The target was the ChsH2 C-terminal OB-fold domain-containing protein from Burkholderiales: MTTPAPGLWSSDTPATLQASRHRDTGARHFPALPAHSPLAAQYDTVPVRGAGTVYSFTVIHPAPKTGLPPYALGYVDLDGPLRVFGRLEGKERPAIGDRYAPVADATFGYVFQAEQD

The starting design was a 66-residue minibinder: GRIKITKKAIEKYLKKKGYKALYINIMPASPDGKQYLAQAIVLDKDGNLKFLTLILDSEDFEIEED

Co-folded model of the target and the binder:
């Protein structure tokens, strides 16, 4: 079911979210640059490790007629450094500084799941 | 009408901004299907790579560069 382009997740078990690291500068970016891309030789594919820290977020309130609960989107600062945007799940109210880890999700590709203290 | 959120639509939008898309991944960001998140890797007119995060509403586009 995987497309020819690399997905967001490694094929390992357990899978890890994948990023790009520039070989000369060490700068990290999301997502991983596909191997057949122009300039691919300038980058390594590197795993995203562990939880990161919420940098900023917003809570979205769907229209009342939907009956859907609020949801959160935000930036998480991961080791590297690397800043990645995504859904923040697992807490009713996320907070700047909270710890969230990327997890695979069948619907959303990945989400950031809150870690317990 | 409204812009459909497809790889072709995003590619066309990026091309208008002077970018050649090398990679686009689109995924839902909301349970009501109105918001999407996309990761794009593009070449600019100078041949430099840019890694973009696109926060997309089915009614509007907004793009944020990392």
């Amino acid at each position: 079911m995987t497309t020819p382009a690399p997905g967001l997740w490694s094929s390992d078990t357990p899978a890890t979210l994948q990023a790009s690291r520039h070989r000369d500068t060490g700068a990290r970016h999301f997502p991983a640059l596909p191997a057949h891309s122009p300039l691919a030789a300038q980058y390594d594919t590197v795993p995203v490790r562990g939880a990161g820290t919420v940098y900023s977020f917003t809570v979205i309130h769907p229209a009342p007629k939907t009956g859907l609960p609020p949801y959160a989107l935000g930036y998480v600062d991961l080791d590297g450094p690397l800043r990645v945007f995504g859904r923040l799940e697992g807490k009713e109210r996320p907070a700047i500084g909270d710890r969230y880890a990327p997890v695979a999700d069948a619907t959303f590709g990945y989400v950031f799941q809150a870690e317990q203290d | 009408g409204r812009i459909k959120i497809t790889k072709k639509a995003i590619e066309k939008y990026l091309k208008k901004k002077g970018y050649k898309a090398l990679y686009i991944n689109i995924m839902p960001a909301s349970p009501d299907g109105k918001q999407y998140l996309a990761q794009a890797i593009v070449l600019d007119k100078d041949g430099n790579l840019k890694f973009l995060t696109l926060i997309l509403d089915s009614e509007d586009f907004e793009i944020e560069e990392d």

The binder laid three strands and a loop across a largely hydrophobic site. On the target, one side was a loop running from F30 to L39, flanked by H29 and Y43. The other held strand residues Y71, L73, F85, R87 and Y110, with F108 nearby. All structures and outcomes here came from computational modelling of the interface, not from measurement. Each mutant was built on, and compared with, the best design so far, called the baseline.

## Mutant 1: Q39F

Binder Q39, on strand 2, lay against target F30 and P31 and hydrogen-bonded to Y110. Q39F vs. the baseline was predicted to be equivalent, and was not kept. The ring touched all three residues but lost the hydrogen bond, so extra packing may simply have offset that loss.

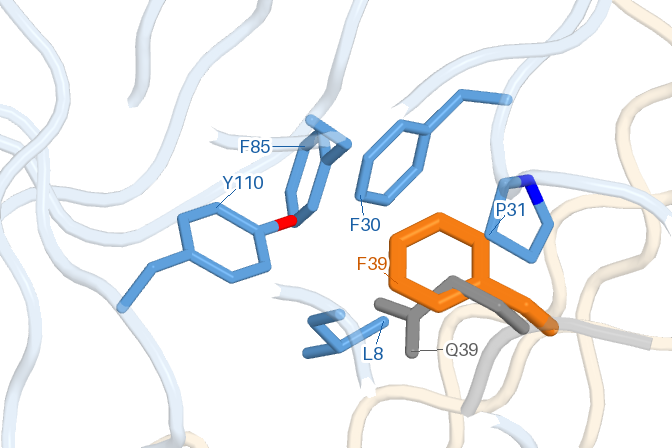
Q39F near target F30, P31 and Y110, with the old side chain gray, the new one orange and target residues blue. Dashes in these pictures mark polar contacts in a single prediction; the text counts only contacts that most of the models share.

## Mutant 2: L43F/E64Y

Binder L43, on strand 2, rested on target P38, while E64, in the tail, hydrogen-bonded to target Y75. What L43F/E64Y did to predicted binding was weaken it severely, and the pair was dropped. The complex could not be modelled reliably, leaving no contacts to explain the result or single out either substitution.

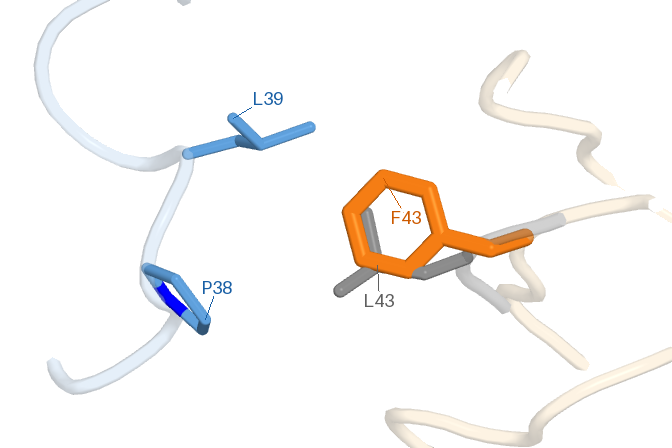
L43F beside target P38 and L39.

## Mutant 3: M27Q/Q39H

Binder M27, on strand 1, touched target F108 and Y110, and Q39 still met target F30, P31 and Y110. Relative to the baseline, M27Q/Q39H was predicted to bind better, and it became the new baseline.

Q27 stayed against F108 and added a hydrogen bond to the target's G109 backbone. H39 packed against F30, P31 and Y110 while keeping the Y110 hydrogen bond. Histidine offers both a flat ring and polar nitrogens, which plausibly suited this spot better than phenylalanine had. Binder Y23 also gained a hydrogen bond to the target's P6 backbone. Neither substitution was tested alone, so the credit belonged to the pair.

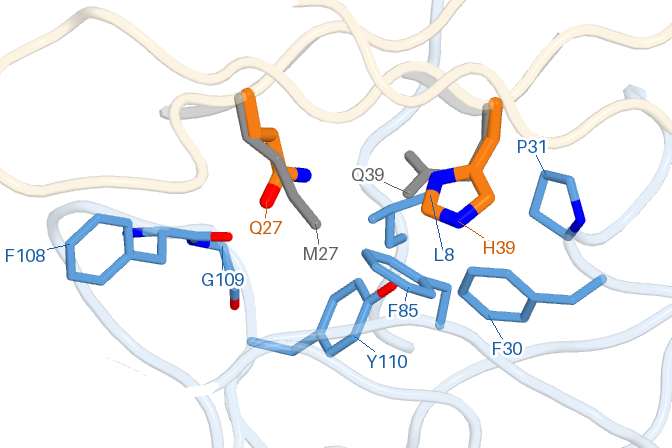
M27Q and Q39H with target F30, P31, F108, G109 and Y110.

## Mutant 4: D46N

Binder D46 sat in a loop with no persistent target contact. The expected effect of D46N was that binding got neither stronger nor weaker, so D46 stayed. Asparagine made no lasting contact either. Binder Y23 lost its hold on target P6, suggesting that this interaction was dispensable.

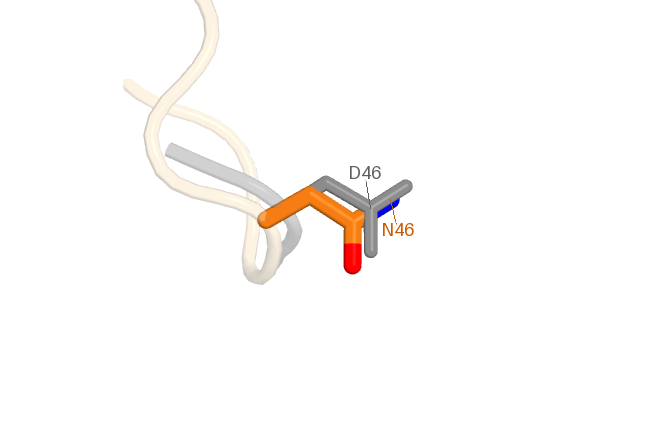
D46N, with no target residue close enough to show.

## Mutant 5: P31M

Binder P31, in the loop between strands 1 and 2, touched target L68 and Y71. P31M vs. the baseline was predicted to be stronger, and was carried forward.

Methionine kept L68 and reached F108 in place of Y71, while binder D32 lost contact with L68. A long, flexible, nonpolar side chain could apparently span two hydrophobic target residues that the compact proline ring could not.

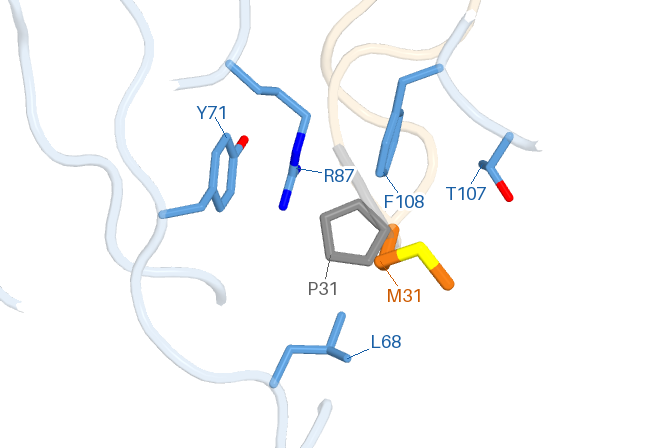
P31M among target L68, Y71 and F108.

## Mutant 6: E65Q

Binder E65, in the tail, had no stable contact with the target. What E65Q did to modelled binding was leave it essentially as it was, and it was not adopted. Glutamine also stayed clear of the target, so the charge seemed unimportant.

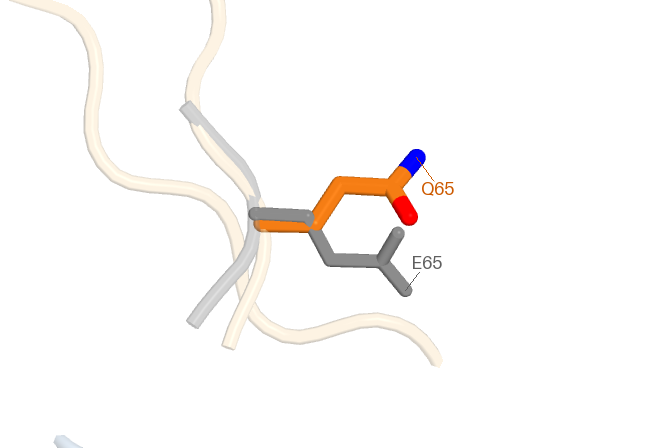
E65Q, with no target residue in range.

## Mutant 7: A29V/L37F

Binder loop residue A29 hydrogen-bonded through its backbone to target R87, and L37, on strand 2, lay on target F85. Relative to the baseline, A29V/L37F was predicted to bind worse, and was discarded.

V29 kept the hydrogen bond and added target L73, while F37 spread over target F85, G86 and Y110. However, binder Q27 stopped packing against F108, and H39 against Y110. The added bulk may have displaced these neighbors, trading useful contacts for poorer ones.

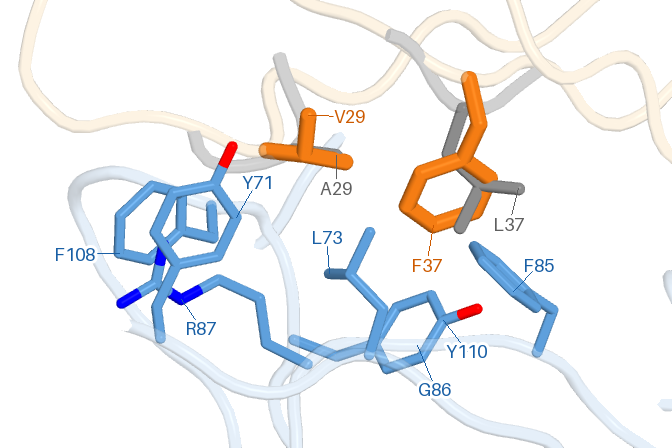
A29V and L37F with target L73, F85, G86, R87 and Y110.

## Mutant 8: Q27R/A29I

Binder Q27 lay against target F108, and A29 made its backbone bond to target R87. The predicted effect of Q27R/A29I was little change in binding, so the baseline stood.

R27 touched target L8 and F108 and hydrogen-bonded to the F108 backbone. I29 kept the R87 bond and packed against target L73, F85, G86 and R87, though binder P28 lost F108. Since isoleucine fitted here, valine's size alone was an unlikely explanation for mutant 7.

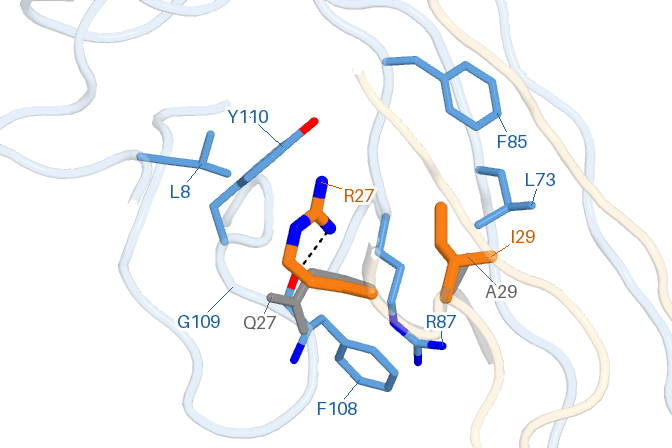
Q27R and A29I with target L8, L73, F85, R87 and F108.

## Mutant 9: Q35L/F51W

On strand 2, binder Q35 touched target I60. On strand 3, F51 sat against target S20, H29 and Y43. Q35L/F51W vs. the baseline was predicted to be stronger, and both substitutions were kept.

W51 retained those partners, extended to target F30 and P31, and hydrogen-bonded to the P31 backbone. Tryptophan brings a broader ring and an NH donor, a good match for a hydrophobic hollow with an available carbonyl. L35 only grazed target Y71 and L73, so W51 looked the likelier contributor, although it was never isolated.

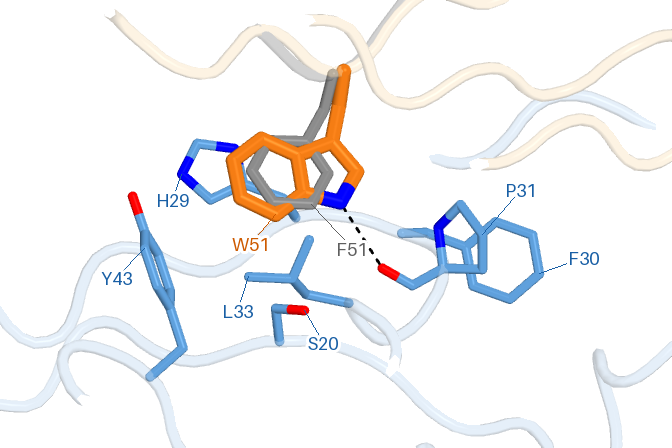
F51W with target S20, H29, F30, P31 and Y43.

## Mutant 10: Y23W/L49Q

Binder Y23, on strand 1, covered target P31 and P34, while L49, on strand 3, met target L33, L39 and Y43. What Y23W/L49Q did to predicted binding was weaken it, and the pair was rejected.

W23 kept both prolines and added target A5 and G7, but Q49 retained only L39. Putting a polar amide into that hydrophobic cluster was the more plausible cost, though the tryptophan could not be ruled out.

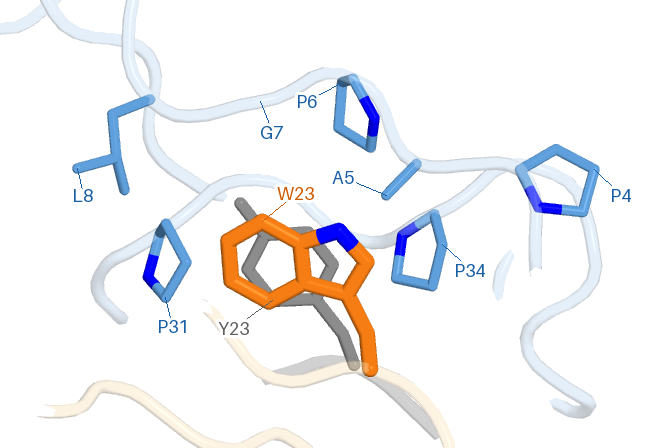
Y23W with target A5, G7, P31 and P34.

## Mutant 11: Y23H/A29P

Binder Y23 lay over target P31 and P34, and the A29 backbone bonded to target R87. Relative to the baseline, Y23H/A29P was expected to bind far worse, and was not retained.

H23 touched only P34, and binder W51 also stopped packing against target P31. P29 merely brushed target F108, and the R87 bond, which valine and isoleucine had both preserved, was gone. Proline restricts backbone geometry and may have reshaped the loop. Either substitution, or both, could have been responsible.

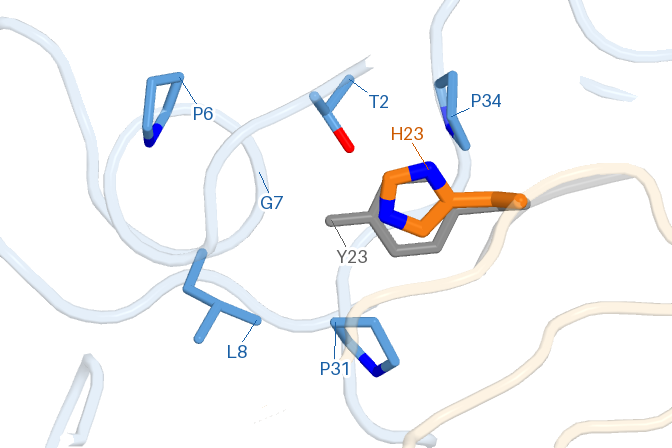
Y23H near target P31 and P34.

## Mutant 12: K4E/Y13F

Neither binder K4, in a loop, nor Y13, in the first helix, had a lasting target contact. The computed effect of K4E/Y13F was that binding stayed about level, and the baseline was unchanged. Both replacements remained off the interface, which probably explained why even a charge reversal went unnoticed.

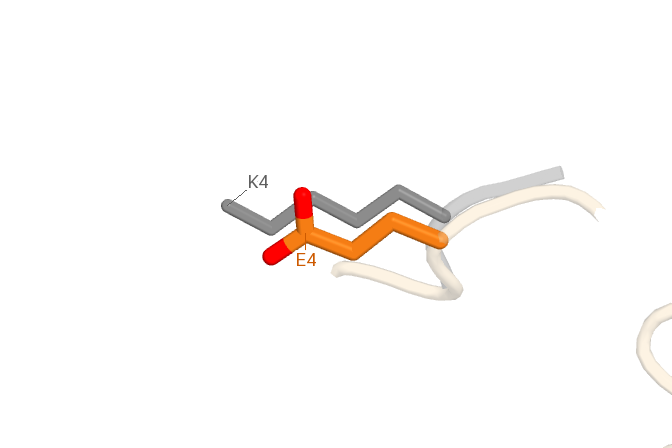
K4E, with no target residue nearby.

## Mutant 13: L22D/E65Q

Binder L22, on strand 1, touched target P38, while E65 made no regular contact. L22D/E65Q vs. the baseline came out equivalent in the prediction, and was set aside. D22 touched and hydrogen-bonded to target S37 instead, and Q65 stayed free. This edge of the site apparently accepted either polar or nonpolar contact.

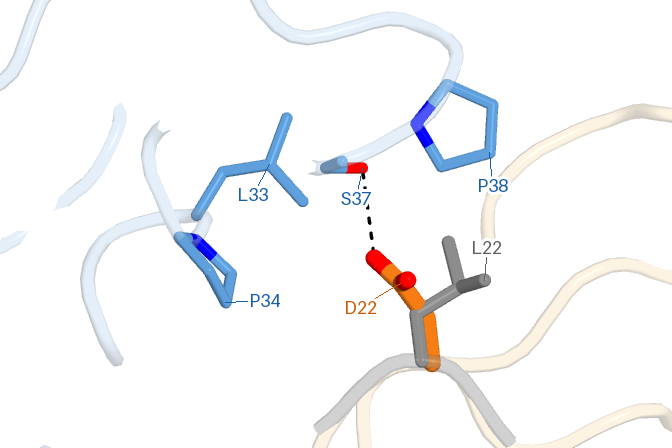
L22D beside target S37 and P38.

## Mutant 14: P28K/L49I

Binder P28, on strand 1, touched target F108, and L49 sat against target L33, L39 and Y43. What P28K/L49I did to computed binding was leave it about as it was, so neither was kept. K28 reached target T107 as well as F108, and I49 preserved the leucine's partners. Both presumably supplied comparable nonpolar surface, lysine through its hydrocarbon stem.

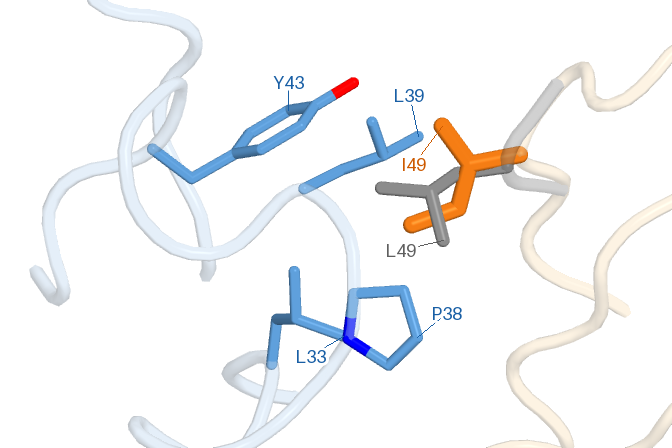
L49I with target L33, L39 and Y43.

## Mutant 15: E65Q

Binder E65 still had no persistent target contact in the updated baseline. Relative to that baseline, E65Q was predicted to bind about the same, and was again left out. Glutamine found no partner, as in mutant 6.

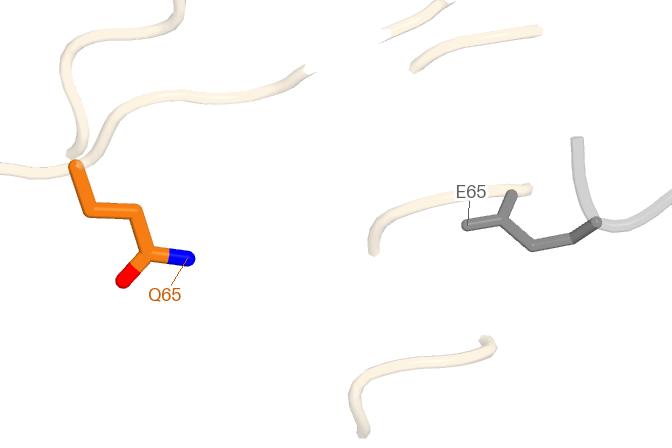
E65Q, with the old binder overlaid on the new pose and no target residue in range.

## Mutant 16: P28K/I55L

Binder P28 touched target F108, and I55, on strand 3, rested on target F85. The expected effect of P28K/I55L was no real shift in binding, and the baseline held. K28 again met target T107 and F108, while L55 added target L73 to F85. These modest extensions seemingly added little to existing packing.

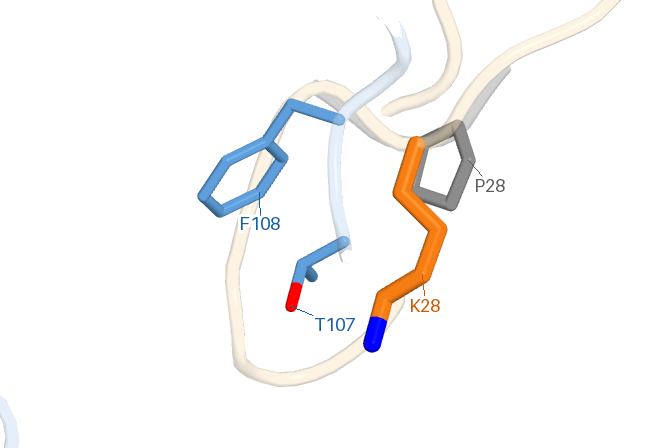
P28K beside target T107 and F108.

## Mutant 17: Q27K/L49M

Binder Q27 lay along target F108 and G109, and L49 against target L33, L39 and Y43. Q27K/L49M vs. the baseline was modelled as equivalent, and was not taken up. Both replacements kept the same partners, suggesting that a long polar side chain at 27 and a medium hydrophobic one at 49 sufficed.

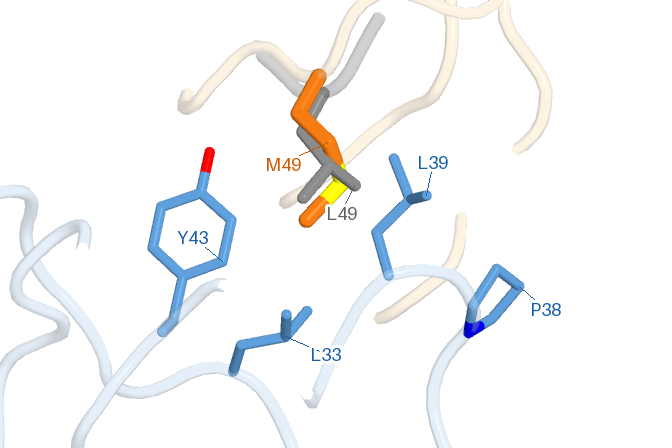
L49M with target L33, L39 and Y43.

## Mutant 18: L54A

Binder L54 sat on strand 3 without steadily touching the target. What L54A did to predicted binding was leave it roughly unchanged, so leucine stayed. Alanine made no contact either, consistent with strand side chains alternating: 53 and 55 faced the target, while 54 presumably pointed away.

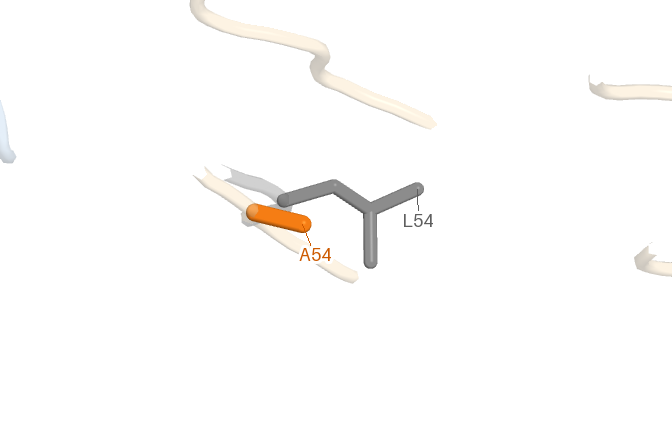
L54A, with no target residue close enough to draw.

## Mutant 19: L49I

Binder L49 contacted target L33, L39 and Y43. Relative to the baseline, L49I alone was expected to bind about the same, and was not carried forward. Isoleucine kept all three partners, although binder W51 stopped packing against target P31. The cluster seemed to care more about hydrophobicity than branching.

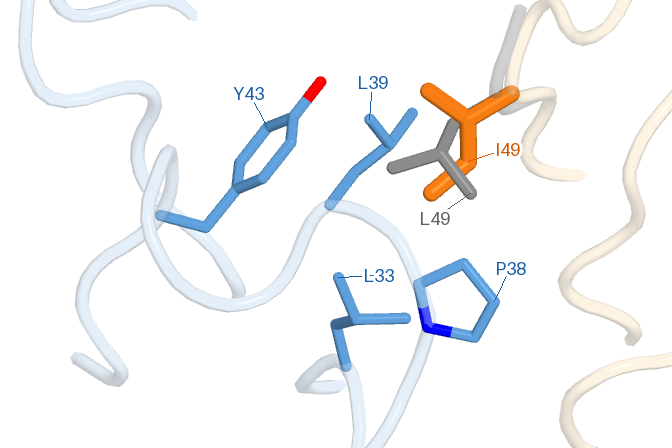
L49I against target L33, L39 and Y43.

## The resulting design

The best design was mutant 9, carrying M27Q/P31M/Q35L/Q39H/F51W, and it was predicted to bind far better than the start, with a confidently modelled interface.

Its sequence was: GRIKITKKAIEKYLKKKGYKALYINIQPASMDGKLYLAHAIVLDKDGNLKWLTLILDSEDFEIEED

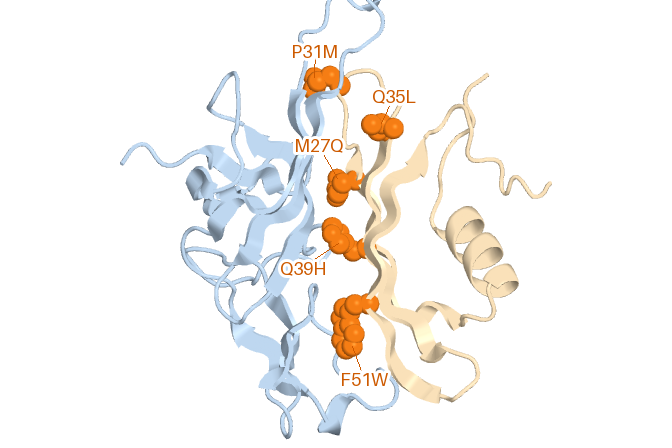
The whole final complex, with the target pale blue, the binder pale orange and side chains that differ from the start as orange spheres.

The predictions favored nonpolar coverage of this target, with well-placed hydrogen bonds. Around target H29 to Y43, that meant tryptophan at binder 51, a medium hydrophobic residue at 49, and tyrosine retained at 23. In the middle, they favored histidine at binder 39 against target Y110, paired with a long polar residue at 27. On the far side, they favored methionine at binder 31 spanning target L68 and F108, aliphatic residues at 37 and 55 on target F85, and a backbone at 29 able to bond to target R87.

The combinations to avoid were L43F/E64Y and Y23H/A29P above all, followed by A29V/L37F and Y23W/L49Q, although no individual culprit was isolated. Substitutions away from the interface made little predicted difference, and extra contacts alone did not reliably help.